The surface this nanobody covers is mostly helical. It offers tyrosine rings and small nonpolar side chains, bordered by charged residues and a few loops, and it belongs to a cyclic-phosphate processing Receiver domain-containing protein.

Target sequence: MIMGYQLFLDDIRYPSKYYSTEMVLCRSYDEAVKYVEEHGIPEFISFDHDLGDTSDNEKTGYSFAKFLIDYMIDNGISTEFKYNIHSSNPVGADNIDSYLKAGFKYLRENM

Starting nanobody: QVQLAETGGGLVQPGGARTLSCAASESISSMFLMGWYRQAPGKPRELVAEILPEGDTIYGDSLKGRFTISRDNAANTVNLQMNNLAPEDTALYYCNAELIRNRKIYDYWGQGTQVTVSS

Backbone model:
């Protein structure tokens, strides 16, 4: 069991470009979802928005933000994780930030 | 069951504007979010816009500025104003709502309204 880990979500880049600490690197939405389902919510997440998903059901960093809030609600987890958004897509970054803030507010007020 | 009904679709000339409306069978103030998705034939469904409980807005890639989502509490609708429409905006537009109840998240979808931008 990993106690208190940090997650870096990006399809191409490496955490060492942005952070000096060791982080769990996930290259896709599916990989990140699987890791959280196995190890729980990380204490810190650095999000990219554009994950290079070319499938018919494109998943992005915004998709992962939604998954995290849903997971926390489903599992009764109210401890907020810290985060940064290292995406160069400003609309995507704003979307992630807005959603997480709304989700955390819901959790504080209802859990 | 929450029911969602979209209106406002139709044929539009390039450069034109259109407002879509989504009426809900329950108060829109009870939803965690409401929004719009679209799907063109042979393409994946994509996010257009969402509105959050405190009024913050979410937009799909390249749509912010042309499309504006808003809430009308008096009409109990969520509206999508679309400006400067182009043929690539042709799609079936779906209303979506998320409701959180008893620590479960429920998604509701409308039947969709077609917007067709002529070439």
């Amino acid at each position: 069991m990993i106690m208190g880990y940090q997650l870096f979500l990006d399809d191409i880049r490496y955490p060492s470009k942005y952070y000096s600490t060791e982080m769990v690197l996930c290259r896709s939405y599916d990989e990140a979802v699987k890791y959280v389902e196995e190890h729980g919510i990380p204490e810190f997440i650095s999000f990219d928005h554009d994950l290079g998903d070319t499938s018919d059901n494109e998943k992005t960093g915004y998709s992962f933000a939604k998954f995290l809030i849903d997971y926390m609600i489903d599992n009764g987890i109210s401890t907020e994780f810290k985060y940064n958004i290292h995406s160069s897509n400003p609309v995507g970054a704003d979307n992630i930030d807005s959603y997480l803030k709304a989700g955390f507010k819901y959790l504080r007020e209802n859990m | 069951q929450v029911q969602l009904a979209e209106t406002g679709g139709g044929l539009v000339q390039p450069g034109g504007a259109r407002t879509l409306s989504c009426a809900a069978s329950e108060s829109i103030s009870s939803m965690f979010l409401m929004g719009w998705y679209r799907q063109a034939p042979g393409k994946p469904r994509e996010l257009v816009a969402e509105i959050l409980p405190e009024g913050d807005t979410i937009y799909g890639d390249s749509l912010k500025g042309r499309f504006t989502i808003s809430r009308d509490n008096a009409a109990n609708t969520v509206n999508l104003q679309m400006n400067n429409l182009a043929p690539e905006d042709t799609a079936l537009y779906y209303c979506n709502a998320e409701l959180i109840r008893n620590r479960k998240i429920y998604d509701y979808w409308g039947q969709g309204t077609q917007v067709t931008v002529s070439s």

Every structure and binding outcome here comes from prediction, and none has been measured. Residues are numbered sequentially along each chain, without an antibody numbering scheme. Each candidate edits the parent sequence, meaning the best nanobody so far, and is compared with it.

## Candidate 1: I58S

Can I58S be regarded as beneficial for engagement of the target? No, it is predicted to be severely detrimental. In CDR2, Ile58 rests against the target's Tyr62 and Asn95. With serine, the binder cannot be placed reliably, perhaps because a small polar side chain leaves the tyrosine uncovered.

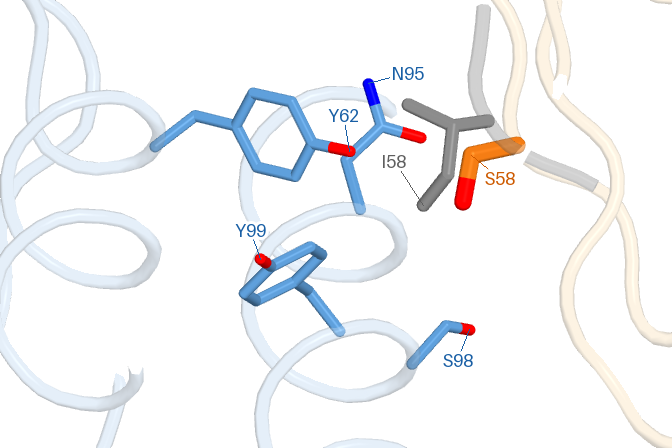
I58S near Tyr62, Asn95 and Tyr99, with the old side chain gray, the new one orange and target residues blue. These views use one predicted model apiece and draw its polar contacts as dashes; the text goes by what most predictions agree on, which may be fewer bonds.

## Candidate 2: L52M

Does L52M disrupt the binder's association with the target? Yes, predicted association is badly disrupted. Leu52 of CDR2 lies against the target's Ser98, Tyr99 and Ala102, and the variant yields no trustworthy complex. Methionine is also nonpolar, so leucine's compact, branched shape probably matters.

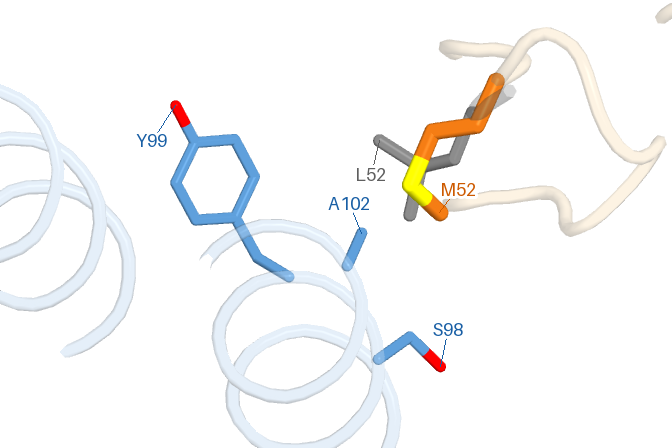
L52M beside target residues Ser98, Tyr99 and Ala102.

## Candidate 3: P53A

Which better describes the P53A variant: a stronger binder than the parent sequence, or a weaker one? A stronger binder, by prediction, and the edit is carried forward. Pro53 in CDR2 only grazes the target's Ala102, and alanine makes no lasting contact. The contacts do not explain the gain, though removing proline's backbone constraint may let the loop settle.

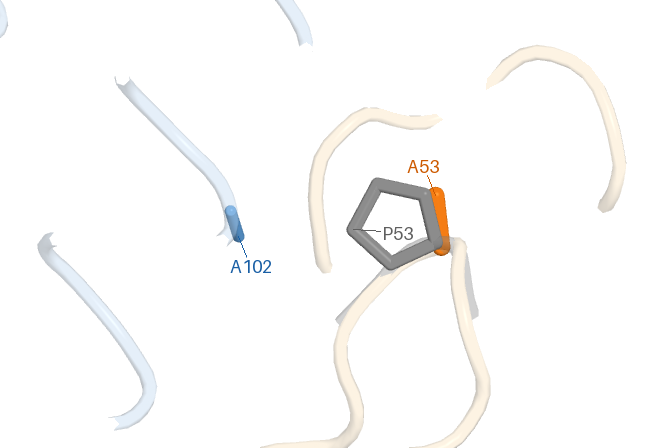
P53A next to the target's Ala102.

## Candidate 4: I105M

Does I105M sacrifice binding strength? No, predicted strength improves, and the edit is kept. Ile105 in CDR3 sits against the target's Asp70 and Ile73, while methionine merely brushes these and Tyr99. Lighter contact is no obvious reason for a gain, but a flexible, unbranched chain may be easier to accommodate here.

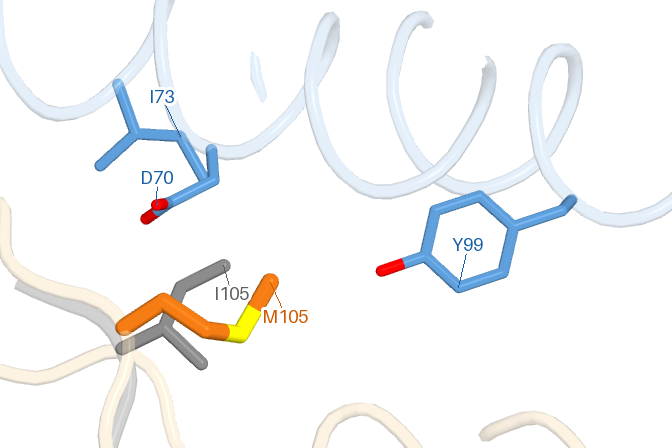
I105M with target residues Asp70, Ile73 and Tyr99.

## Candidate 5: I58L/E98Y/I100L

Is I58L/E98Y/I100L beneficial for engaging the target? No, it is computed to be strongly detrimental. Leu58 retains the target's Tyr62 and Asn95 but loses Tyr99. In CDR3, replacing Glu98 trades a salt bridge to the target's Lys66 and a hydrogen bond to Tyr99 for packing and hydrogen bonding with Asp70. Leu100 keeps the target's Tyr106 but loses Ile73. The altered branching may fit less snugly, although no edit can be blamed alone.

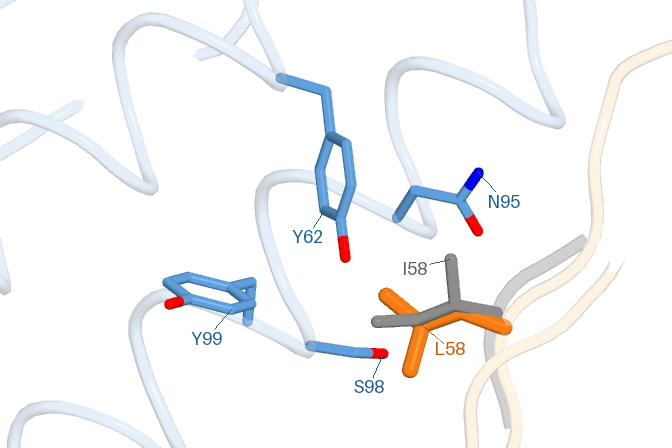
I58L among the target's Tyr62, Asn95, Ser98 and Tyr99.

## Candidate 6: L33T

Does L33T disrupt association with the target? Yes, modelled association suffers. Both side chains at this CDR1 position touch the target's Tyr99. New framework contacts appear, but the binder's Leu52 loses the target's Ala102, suggesting that the smaller, more polar threonine changes how the binder sits.

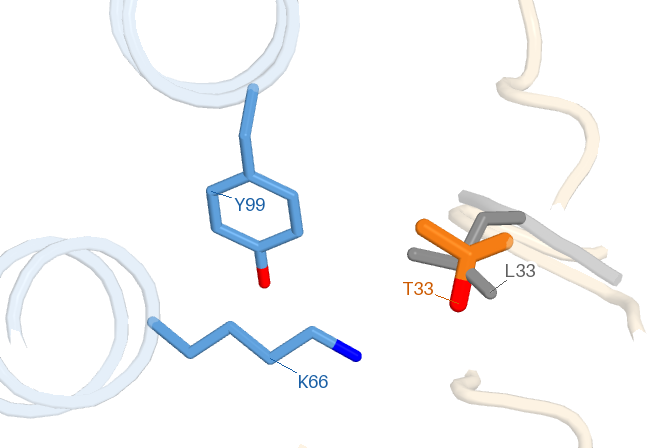
L33T near the target's Lys66 and Tyr99.

## Candidate 7: L52E/Y59E/I100F

Is L52E/Y59E/I100F a stronger binder than the parent sequence, or a weaker one? A far weaker one is predicted. In the parent sequence, Leu52 covers the target's Ser98, Tyr99 and Ala102, Tyr59 makes a backbone hydrogen bond to its Asn95, and Ile100 meets its Ile73 and Tyr106. The variant has no dependable placement. Burying a charge at position 52 is a plausible cost, but the edits cannot be separated.

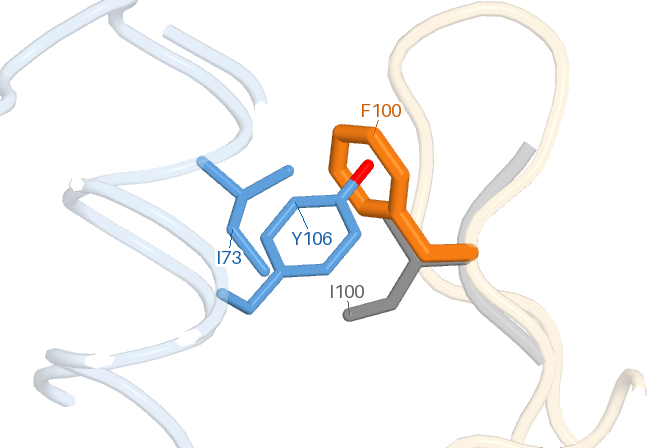
I100F, laid onto the earlier design's pose, beside the target's Ile73 and Tyr106.

## Candidate 8: I100F/R103L/K104N

Does I100F/R103L/K104N sacrifice binding strength? Yes, a great deal of predicted strength is lost. Within CDR3, Phe100 keeps the target's Ile73 and Tyr106 and adds Ile69. Leu103 settles on the target's Met111, which arginine only skimmed, and Asn104, like lysine, just reaches its Ile73 and Asp74. The binder's Leu52 loses the target's Tyr99. Extra bulk may shift the binder, or removing positive charges near an acidic patch may hurt.

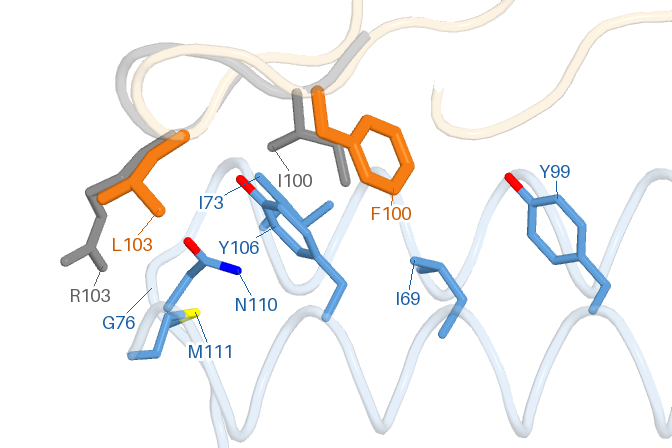
I100F/R103L with the target's Ile69, Ile73, Tyr106 and Met111.

## Candidate 9: F32H

Can F32H be considered beneficial for engagement? No, it is expected to be highly detrimental. Phe32 in CDR1 spans the target's Tyr99, Ala102 and Gly103. Histidine keeps only Ala102, and the binder's Leu52 also parts from Tyr99. Alanine and glycine leave a shallow stretch of helix that probably suits a larger, less polar ring.

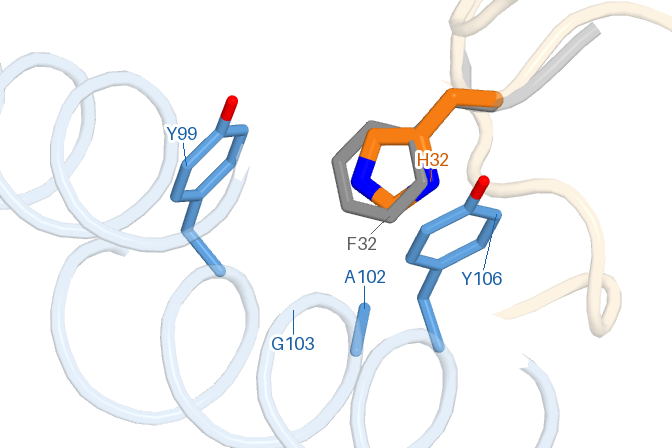
F32H against target residues Tyr99, Ala102, Gly103 and Tyr106.

## Candidate 10: M105K

Does M105K disrupt the binder's association? No, predicted association is essentially unaffected, and Met105 stays. Lysine replaces methionine's glancing contacts with packing and a salt bridge to the target's Asp70, plus a hydrogen bond to its Tyr99. The cost of drawing charged groups out of water may cancel the benefit.

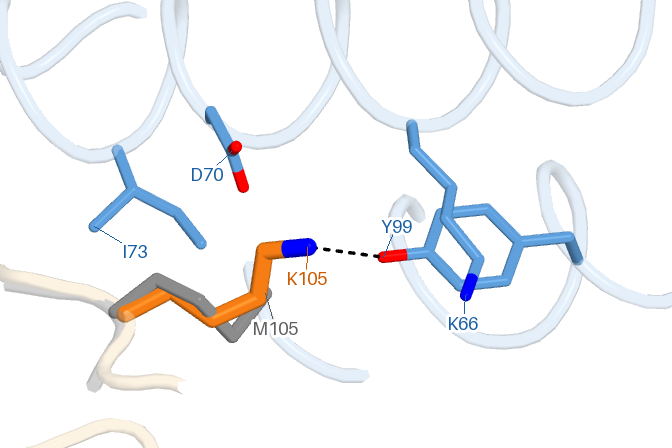
M105K among the target's Lys66, Asp70, Ile73 and Tyr99.

## Candidate 11: A53Y/E54N/E98L

Which better describes A53Y/E54N/E98L: stronger than the parent sequence, or weaker? Stronger, as modelled, and all three edits are carried forward. Where Ala53 had no stable partner, tyrosine lies along the target's Ala102, Lys105 and Tyr106, hydrogen bonding to the Tyr106 backbone and to Glu109. Asn54 gives up a salt bridge to the target's Lys105, and Leu98 gives up the bonds to its Lys66 and Tyr99, leaving both with only faint contacts. The tyrosine may outweigh these losses, but it is not tested alone.

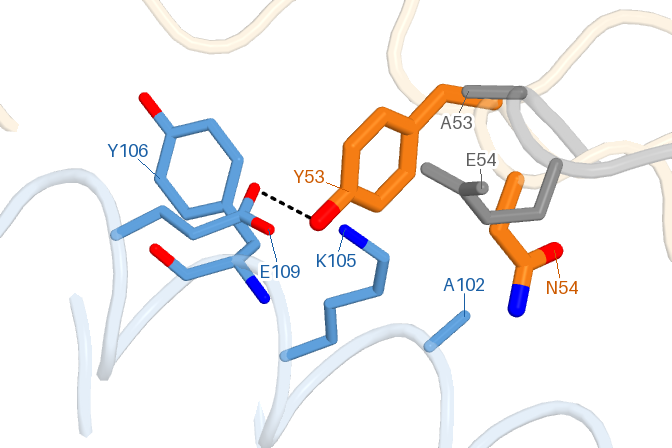
A53Y/E54N beside the target's Ala102, Lys105, Tyr106 and Glu109.

## Candidate 12: L52F/Y53T/Y59F

Does L52F/Y53T/Y59F sacrifice binding strength? Yes, computed strength falls. Phe52 keeps the target's Tyr99 and Ala102 but loses Ser98, Thr53 holds none of tyrosine's contacts, and Phe59 preserves the backbone bond to the target's Asn95. The binder's Phe32 also leaves the target's Tyr106. Positions 52 and 53 look the likelier causes, though neither is isolated.

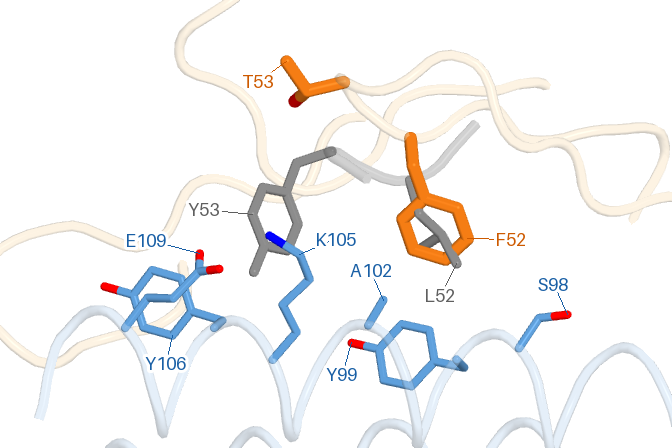
L52F/Y53T with the target's Ser98, Tyr99, Ala102, Lys105, Tyr106 and Glu109.

## Candidate 13: L52Q

Can L52Q be regarded as helping engagement? No, the prediction is that it is detrimental. Glutamine hydrogen bonds to the target's Ser98 but abandons leucine's packing there and on Tyr99 and Ala102. The binder's neighboring Tyr53 loses the target's Lys105 and Glu109. A polar bond apparently cannot replace a close nonpolar fit.

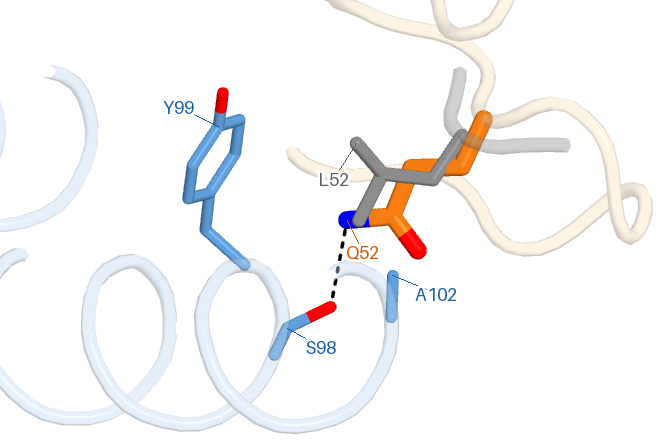
L52Q facing target residues Ser98, Tyr99 and Ala102.

## Candidate 14: I100W

Does I100W disrupt association with the target? Yes, the predicted disruption is large. Tryptophan keeps isoleucine's contacts with the target's Ile73 and Tyr106, reaches Asn110 and Met111, and adds a backbone hydrogen bond to Tyr106. However, the binder's Lys104 loses its salt bridge to the target's Asp74, and its Met105 leaves the target's Asp70. The bulky ring may displace the rest of CDR3.

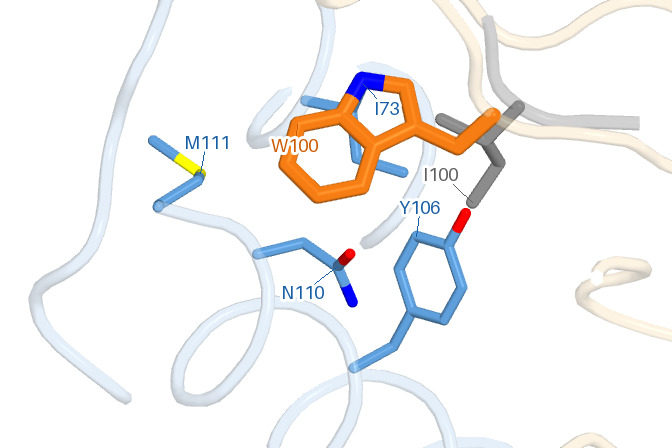
I100W near the target's Ile73, Tyr106, Asn110 and Met111.

## Candidate 15: L33P

Is the L33P variant a stronger or a weaker binder than the parent sequence? A much weaker one, by prediction. Leu33 leans on the target's Tyr99, and with proline no convincing arrangement emerges. Proline has less reach and lacks a backbone amide hydrogen, so it may both uncover the tyrosine and distort CDR1.

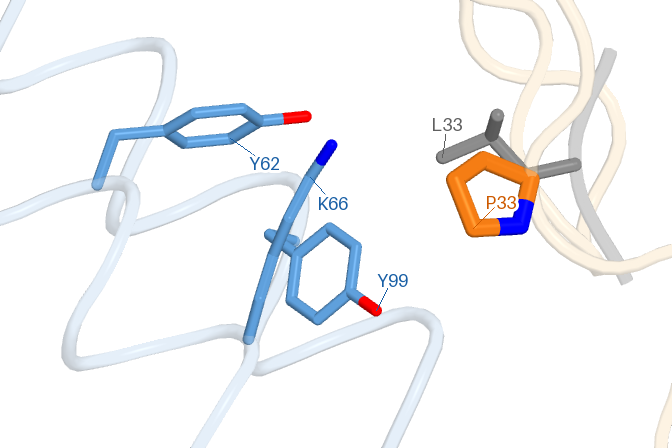
L33P with target residues Tyr62, Lys66 and Tyr99.

## Candidate 16: L33F

Does L33F sacrifice binding strength? Yes, expected strength declines. Phenylalanine, like leucine, contacts the target's Tyr99, and the binder's Met105 gains the target's Ile69. Yet the binder's Tyr53 loses its hold on the target's Ala102 and Tyr106 backbone. Since threonine and proline also fare worse, position 33 seems to need leucine's size and shape.

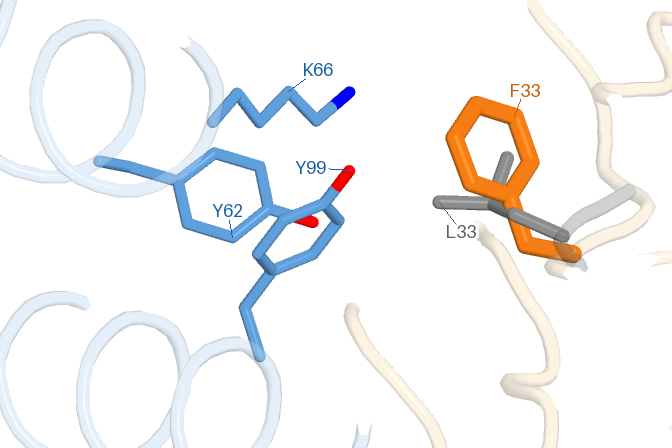
L33F beside the target's Tyr62, Lys66 and Tyr99.

## The resulting design

Candidate 11 is the best overall and is predicted to bind far better than the starting nanobody. It carries P53Y/E54N/E98L/I105M, with position 53 having passed through alanine.

Final sequence: QVQLAETGGGLVQPGGARTLSCAASESISSMFLMGWYRQAPGKPRELVAEILYNGDTIYGDSLKGRFTISRDNAANTVNLQMNNLAPEDTALYYCNALLIRNRKMYDYWGQGTQVTVSS

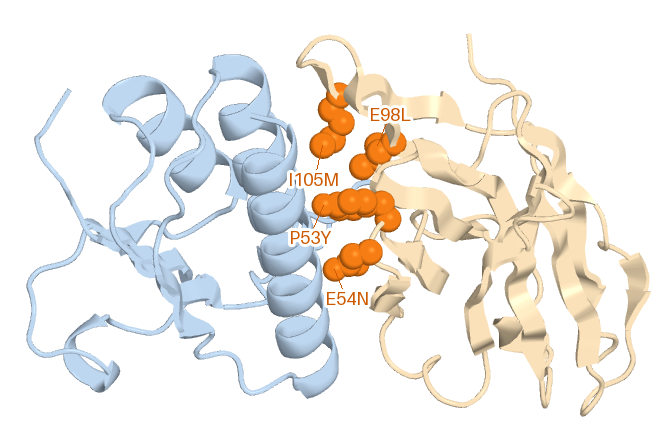
The whole final complex, with the target pale blue, the binder pale orange and side chains that differ from the start as orange spheres.

The predictions favor closely fitted nonpolar side chains over the target's helices: Phe32, Leu33 and Leu52 around its Tyr99 and Ala102, Ile58 on its Tyr62 and Asn95, and Ile100 against its Ile73 and Tyr106. They also favor Tyr53 reaching toward the target's Glu109, at least alongside Asn54 and Leu98, and a long, flexible methionine or lysine at binder position 105. The binder's Tyr37 and Glu50 supply polar bonds to the target's Lys66, though neither is tested.

The predictions argue against polar replacements at binder positions 32, 33, 52 and 58, proline at 33, and large rings at 33 or 100. Even a similar nonpolar side chain can be costly at 52. On this surface, an added contact is best judged by whether the neighboring residues keep theirs.